# A nanobody against an Enterococcaceae YokE-like PH domain-containing protein

Target sequence: MNEKQLRNKIKNEVGVDLFTGLLKTVAPNISENDYIVSAFDCQHNTTKGSDLALVVATDTKILIATDRFFKKNDLQIINKSQITDMYTADSLFKKHLIIRTNNRTFKIVKIKQNKQLANLISAF

Starting nanobody: QVQLVESGGGLVQAGGSLRLSCAASGRTSSILAVGWFRQAPGKERESVAAILWRDGTAHYADSVKGRFTISRDNSKNTVYLQMNSLKPEDTAVYYCAAATGGYSSKAEYYNYWGQGTQVTVSS

The predicted pose of the binder on its target:
């Protein structure tokens, strides 16, 4: 779907109105048949720093889009079956979300919609 | 409609500093983000830094991290770019731009553009 369709779908299904340009990066990977369980603005923390990010979770997968300055945006798609652990930790930057898979750990920080984080944890 | 006016450009020696200002007027309540962009002769325009209007979250290109700081004066609808440790490679016309329909580091989200201010860094 496109950016505006995804924004409306998120608003209708989880009640949050997001204006991030990362909706354009995520939207091609969402179909009308997907059921959105959470979506929130955040930052993706890596060894190279922290960039603006958008998390969109369906009942079957988590999509993490990252705004790469001067580069094509990044998109990571994590199927529910790939997740070996998922939890939150408190920090000076509020709550962190940690997602572990067999071969990678994702660290999500500066989460803007705390209810949406709780929805994500509850669904997975 | 949003109007943007840059100021503060000039000639500076390598290692020096400049502070650019971007004064916003008009329907400033519609602004979601303000970005600084630059274009050197014969090169594509590139993003330098952006600030989200409501919460002040700032982002930077790798080439300027640690040297440049973007900030906002909420009382004056003014965005600043403090440029320290300037290099000849920073020589460009600097533009401020405002995004109203969505926010991103990508220029395509910026609907309103200033006229530009020249920054020249001599060796």
């Amino acid at each position: 779907m496109n950016e505006k369709q995804l924004r409306n779908k998120i608003k209708n299904e989880v009640g949050v109105d997001l204006f991030t340009g990362l909706l354009k990066t995520v939207a091609p990977n969402i179909s009308e048949n997907d059921y959105i369980v959470s979506a929130f603005d955040c930052q993706h923390n890596t060894t190279k720093g922290s960039d603006l990010a958008l998390v969109v979770a369906t009942d079957t997968k988590i999509l993490i889009a990252t705004d790469r300055f001067f580069k094509k945006n990044d998109l990571q798609i994590i199927n529910k079956s790939q997740i070996t652990d998922m939890y939150t930790a408190d920090s000076l930057f509020k709550k962190h979300l940690i997602i572990r898979t067999n071969n990678r750990t994702f660290k999500i920080v500066k989460i803007k919609q705390n209810k949406q984080l709780a929805n994500l944890i509850s669904a997975f | 409609q949003v109007q943007l006016v840059e100021s503060g450009g000039g000639l500076v020696q390598a290692g020096g500093s400049l502070r650019l200002s971007c004064a916003a007027s008009g329907r400033t309540s519609s602004i979601l983000a303000v970005g600084w962009f630059r274009q050197a002769p014969g090169k594509e325009r590139e993003s330098v830094a952006a600030i989200l209007w409501r919460d002040g979250t700032a982002h930077y290109a790798d080439s300027v991290k640690g040297r440049f700081t973007i900030s906002r004066d909420n009382s004056k609808n003014t965005v600043y770019l403090q440029m320290n440790s300037l290099k000849p490679e920073d020589t460009a016309v600097y533009y401020c731009a405002a995004a109203t329909g969505g926010y991103s580091s990508k220029a395509e989200y910026y609907n309103y553009w200033g006229q530009g201010t020249q920054v020249t860094v001599s060796s």

The site on this YokE-like PH domain-containing protein was built largely from loops. Target F69 and F70 lay against binder framework residues E46, S47 and A61. The binder's CDR3 ran along the backbone of target F19 and G21 and made polar contacts around target D67, while CDR2 reached target L52 and K112.

All structures and binding effects here are computed estimates that would need confirming at the bench. Numbering is sequential along each chain, not by an antibody scheme. Each mutant was made from the best design so far, called the template.

## CDR3 at target D67 and D41

K106R replaced a lysine that formed a salt bridge with target D67 and hydrogen-bonded to target N73 and the backbone of target R68 and K71. The mutant's predicted grip on the target loosened. It had no reliable bound structure, but arginine keeps the charge, so its broad guanidinium group may have fitted poorly where a compact ammonium group had sat.

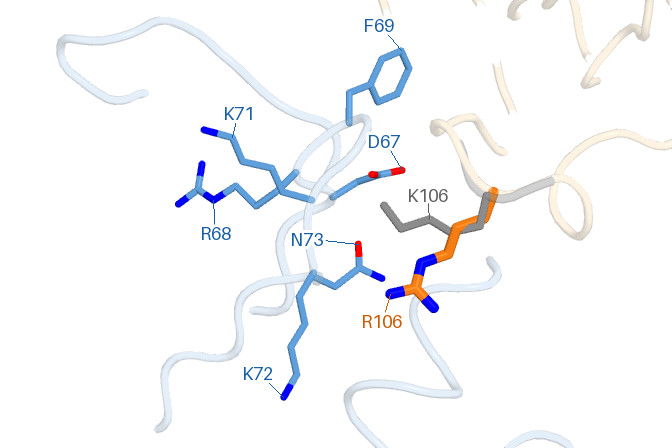
K106R beside target D67, R68, K71 and N73, with the old side chain gray, the new one orange and target residues blue. Dashes in these pictures mark polar contacts in a single prediction; the discussion ignores those that don't recur across predictions.

S104T added a methyl group to a serine that only grazed target G21 and D67. This small swap merited a look because it impaired predicted binding. The mutant could not be placed with confidence; perhaps branching next to the backbone disturbed the shape of CDR3.

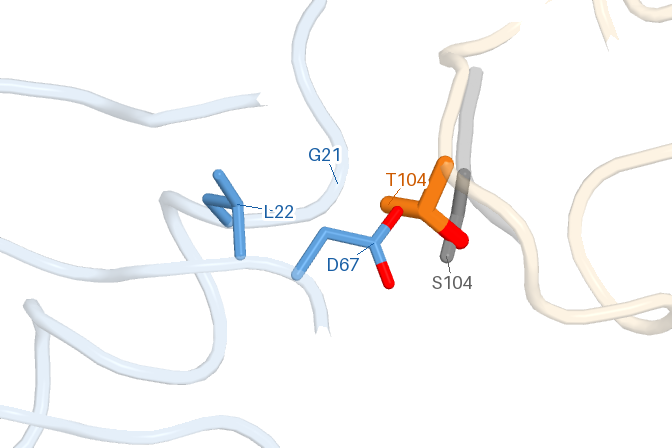
S104T with target G21, L22 and D67.

Y103R replaced a tyrosine that rested on target F19 and T20, hydrogen-bonded to target D41, and paired its backbone with that of target F19 and G21. When it was introduced, modelled binding improved, and the mutant became the template. The arginine kept the backbone bond to G21 and formed a salt bridge with D41, while binder S104 gained a hydrogen bond to target D67. Giving D41 a positive partner was the likely benefit.

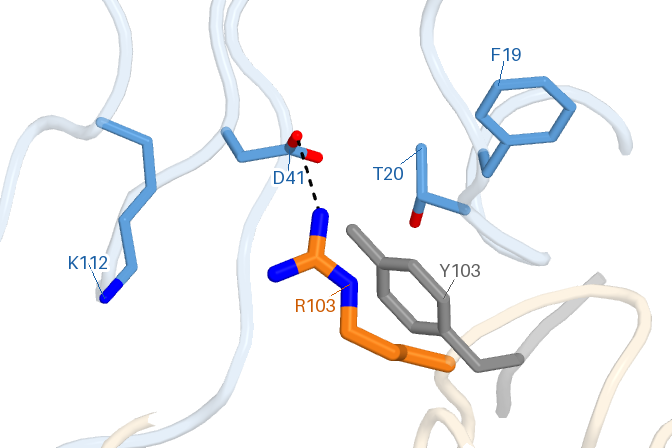
Y103R with target F19, T20, D41 and K112.

## CDR2 at the target's strands and K112

H59Q changed a histidine that lay against target Q43, D51, L52 and F69 and hydrogen-bonded to the backbone of target S50. The prediction was that, should this swap be made, recognition would deteriorate sharply. No dependable complex emerged. A flexible, polar amide may have been a poor neighbour for the hydrophobic L52 and F69.

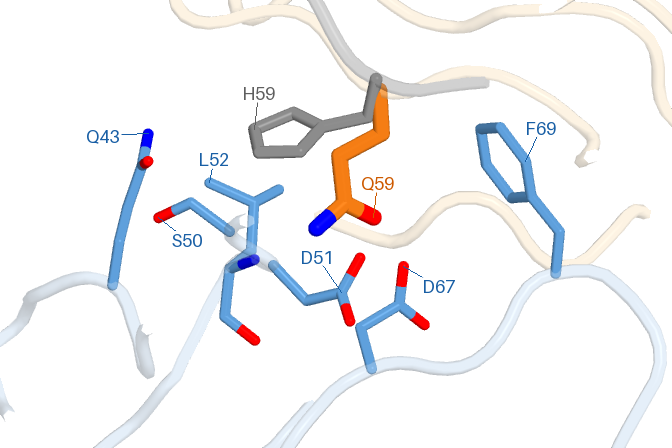
H59Q among target Q43, S50, D51, L52 and F69.

D55E lengthened the acid that paired with target K112. The mutant's computed grip loosened greatly, and its position on the target was uncertain. Since the charge was unchanged, the shorter aspartate may have mattered for the geometry of the salt bridge or of the CDR2 turn.

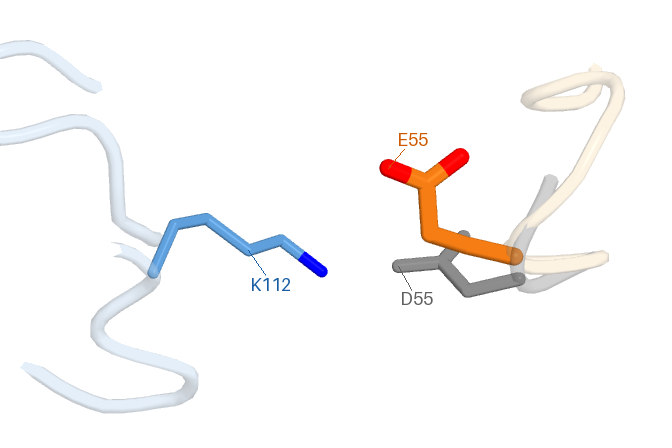
D55E near target K112, with the mutant laid onto the template's pose.

## The polar contacts of CDR3

Y109W replaced a tyrosine that sat against target E3 and G21, hydrogen-bonding to E3 and to the G21 backbone. The swap was notable for severely impairing predicted binding. There was no trustworthy structure to inspect, but tryptophan is larger and lacks the hydroxyl, so it probably could not reproduce those bonds.

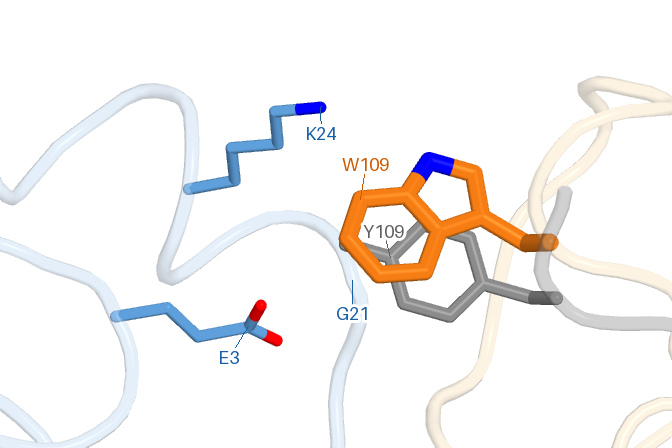
Y109W with target E3, G21 and K24.

K106E reversed the charge of the lysine held by target D67, N73 and the nearby loop backbone. When it entered the template, modelled binding declined steeply, leaving no convincing bound arrangement. A carboxylate would be expected to repel D67 and could not donate hydrogen bonds to backbone carbonyls.

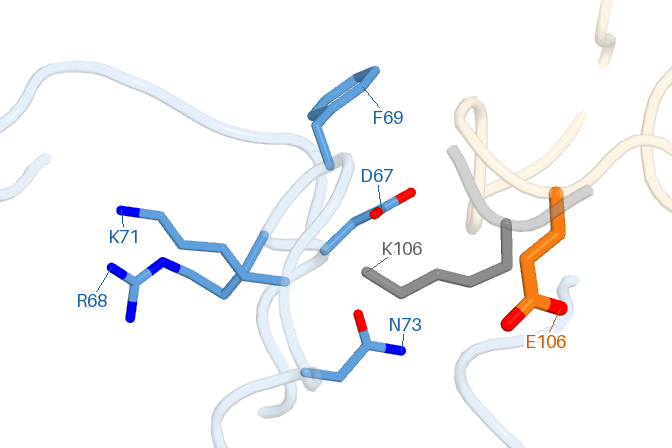
K106E with target D67, R68, K71 and N73.

## Around target F69 and F19

H59M returned to the histidine lying across target Q43, D51, L52 and F69. With this swap made, recognition was expected to improve, and it joined Y103R in the template. The methionine packed against F69 alone and gave up the bond to target S50. Binder A61 also lost its contact with target F70, and binder S104 its bond to target D67. These contacts do not explain the gain, although the contrast with glutamine suggests that a nonpolar chain suited F69.

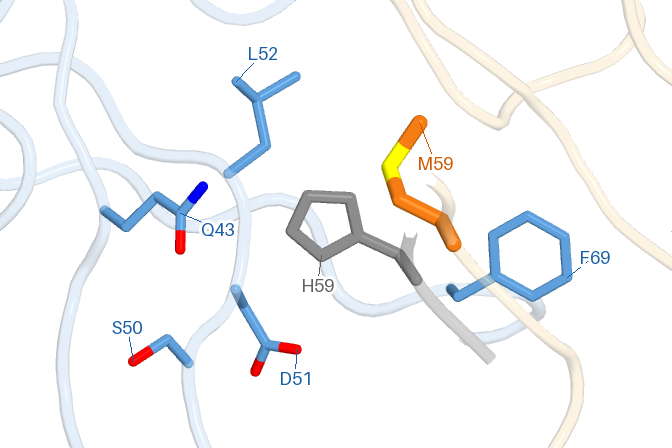
H59M among target Q43, S50, D51, L52 and F69.

R103N shortened the arginine that, in this template, bridged to target D41, leaned on target F19 and bonded to the backbone of target F19 and G21. The mutant's predicted grip loosened. Asparagine preserved only the backbone-to-backbone bonds, which suggests that the arginine's reach and charge contributed something of their own.

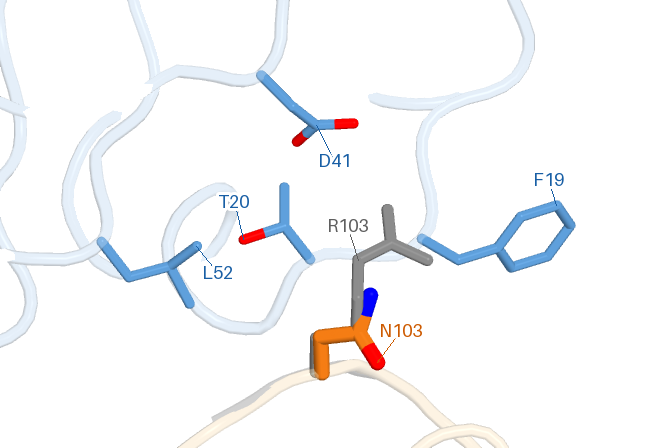
R103N with target F19, T20, D41 and L52.

S105N enlarged a CDR3 serine that touched target F69 and hydrogen-bonded to target D67 through both backbone and side chain. It deserved attention because computed binding suffered badly. The mutant found no well-defined placement, possibly because the space beside D67 and F69 was too tight for an amide.

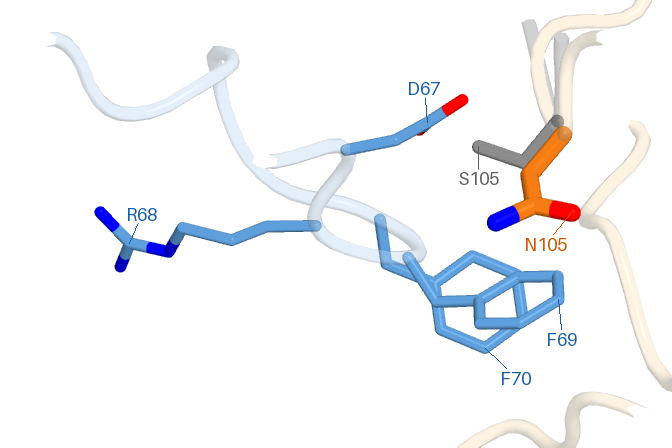
S105N with target D67, R68, F69 and F70.

L32Y changed a CDR1 leucine that rested against target F19. When it was introduced, predicted binding fell a long way. The complex was too uncertain to yield contacts, but a longer, rigid ring may have crowded F19 or the binder's own loops.

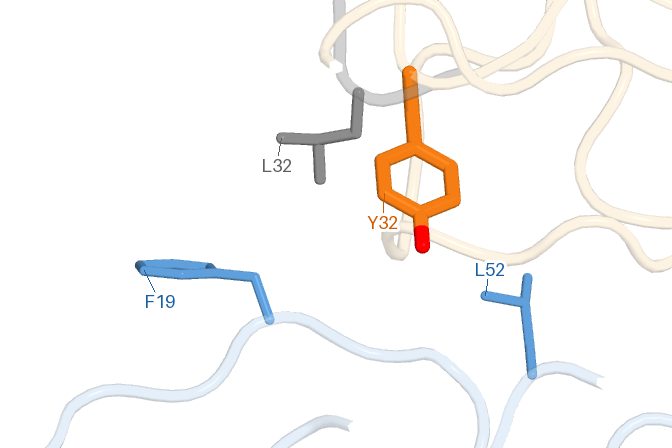
L32Y with target F19 and L52.

## The target loop from D67 to N73 and neighbouring L52

K106Q put a neutral amide in place of the lysine that engaged target D67, N73 and the backbone of target R68 and K71. Were this swap made, the prediction ran, recognition would deteriorate. Glutamine retained only the bond to the K71 backbone. Taken with the arginine and glutamate mutants, this implied that the site preferred both the charge and the shape of lysine.

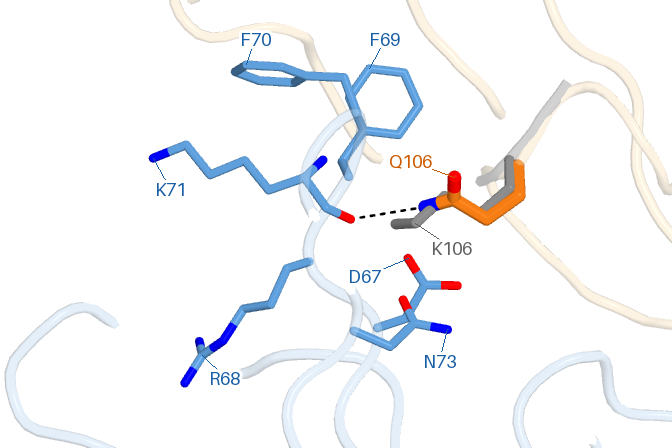
K106Q with target D67, R68, K71 and N73.

M59W placed an indole where methionine had touched target F69. The mutant's modelled grip slackened drastically, and no credible binding mode was found. Hydrophobicity alone was apparently not enough here, and the bulky ring probably lacked room.

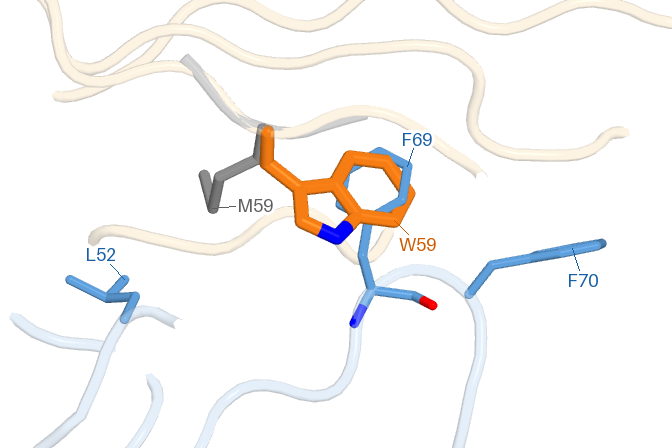
M59W near target L52, F69 and F70, with the mutant laid onto the template's pose.

A50M extended a CDR2 alanine that scarcely reached target F69. The swap merited a look because it improved predicted binding, and it was carried forward with H59M/Y103R. The new methionine packed against F69, and binder M59 gained contact with target D51. The longer chain most likely filled space that alanine had left beside the aromatic ring.

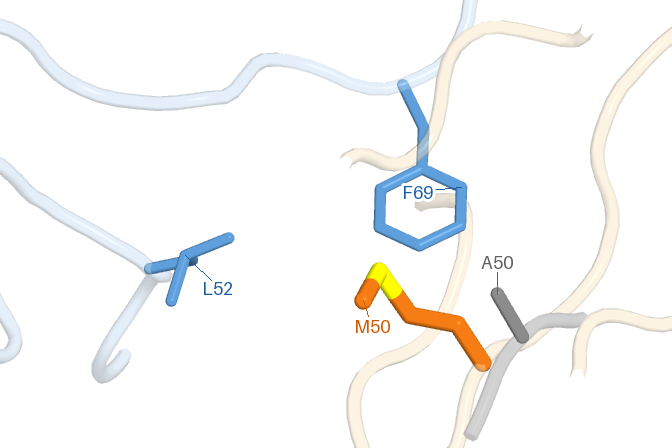
A50M with target L52 and F69.

M50W further enlarged that side chain lying against target F69. When it was put into the template, computed binding declined sharply. The tryptophan touched target L52 as well as F69, so the contacts do not account for the loss. A rigid indole may have strained packing that a flexible methionine could adapt to.

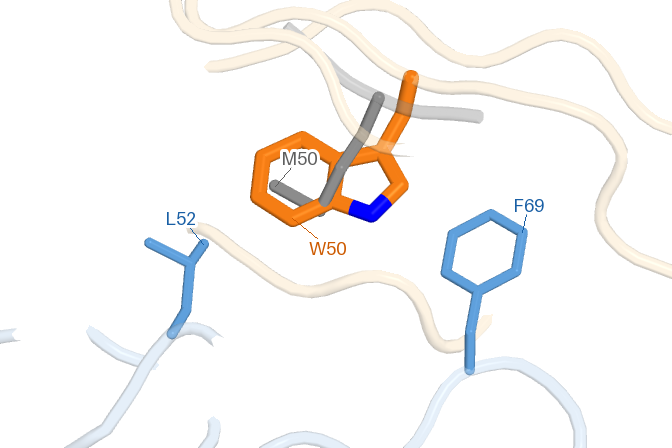
M50W with target L52 and F69.

S105N was tried again, now with binder M50 present, on the serine that bonded to target D67 and touched target F69. With the swap made, recognition was expected to deteriorate, though by less than in the earlier template. Asparagine kept the serine's kinds of contact, and binder M50 and the binder's own L52 both came to rest on target L52. Nothing in those contacts explains the decline, but both attempts were consistent with a preference for the smaller serine.

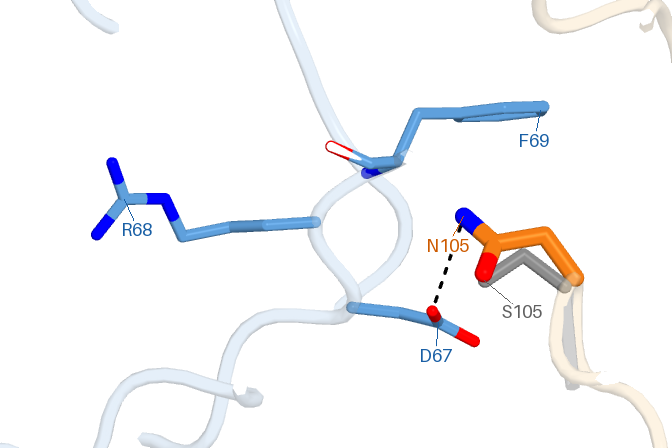
S105N with target D67, R68 and F69.

## The whole interface

The best design was A50M/H59M/Y103R. It was predicted to bind far better than the starting nanobody, with moderate confidence in the modelled interface.

Final nanobody: QVQLVESGGGLVQAGGSLRLSCAASGRTSSILAVGWFRQAPGKERESVAMILWRDGTAMYADSVKGRFTISRDNSKNTVYLQMNSLKPEDTAVYYCAAATGGRSSKAEYYNYWGQGTQVTVSS

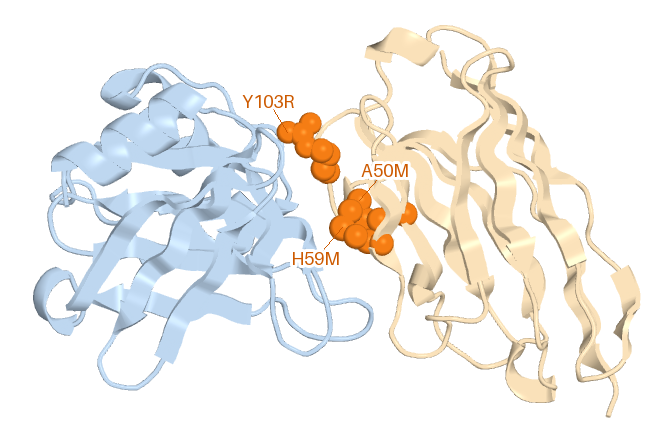
The whole final complex, with the target pale blue, the binder pale orange and the side chains changed by A50M/H59M/Y103R as orange spheres.

The predictions favored a binder that surrounded target F69 with flexible, medium-sized nonpolar side chains: methionines at binder positions 50 and 59, alongside the framework contacts to target F69 and F70. In CDR3 they favored arginine at 103 to reach target D41, a small serine at 105 beside target D67, and lysine at 106 to tie D67 to the rest of its loop. Binder Y109 at target E3 and G21, binder D55 at target K112, and binder L32 and S104 were each preferred to the one alternative tried. The salt bridge from binder E108 to target K24 was present at both start and finish, but was never tested.

The predictions argued against tryptophan at binder positions 50, 59 and 109, tyrosine at 32, glutamine at 59, and loss of the positive charge at 103 or 106. Even the conservative swaps K106R, D55E and S104T weakened modelled binding, suggesting that this target's polar sites depend on side-chain length and shape as well as charge.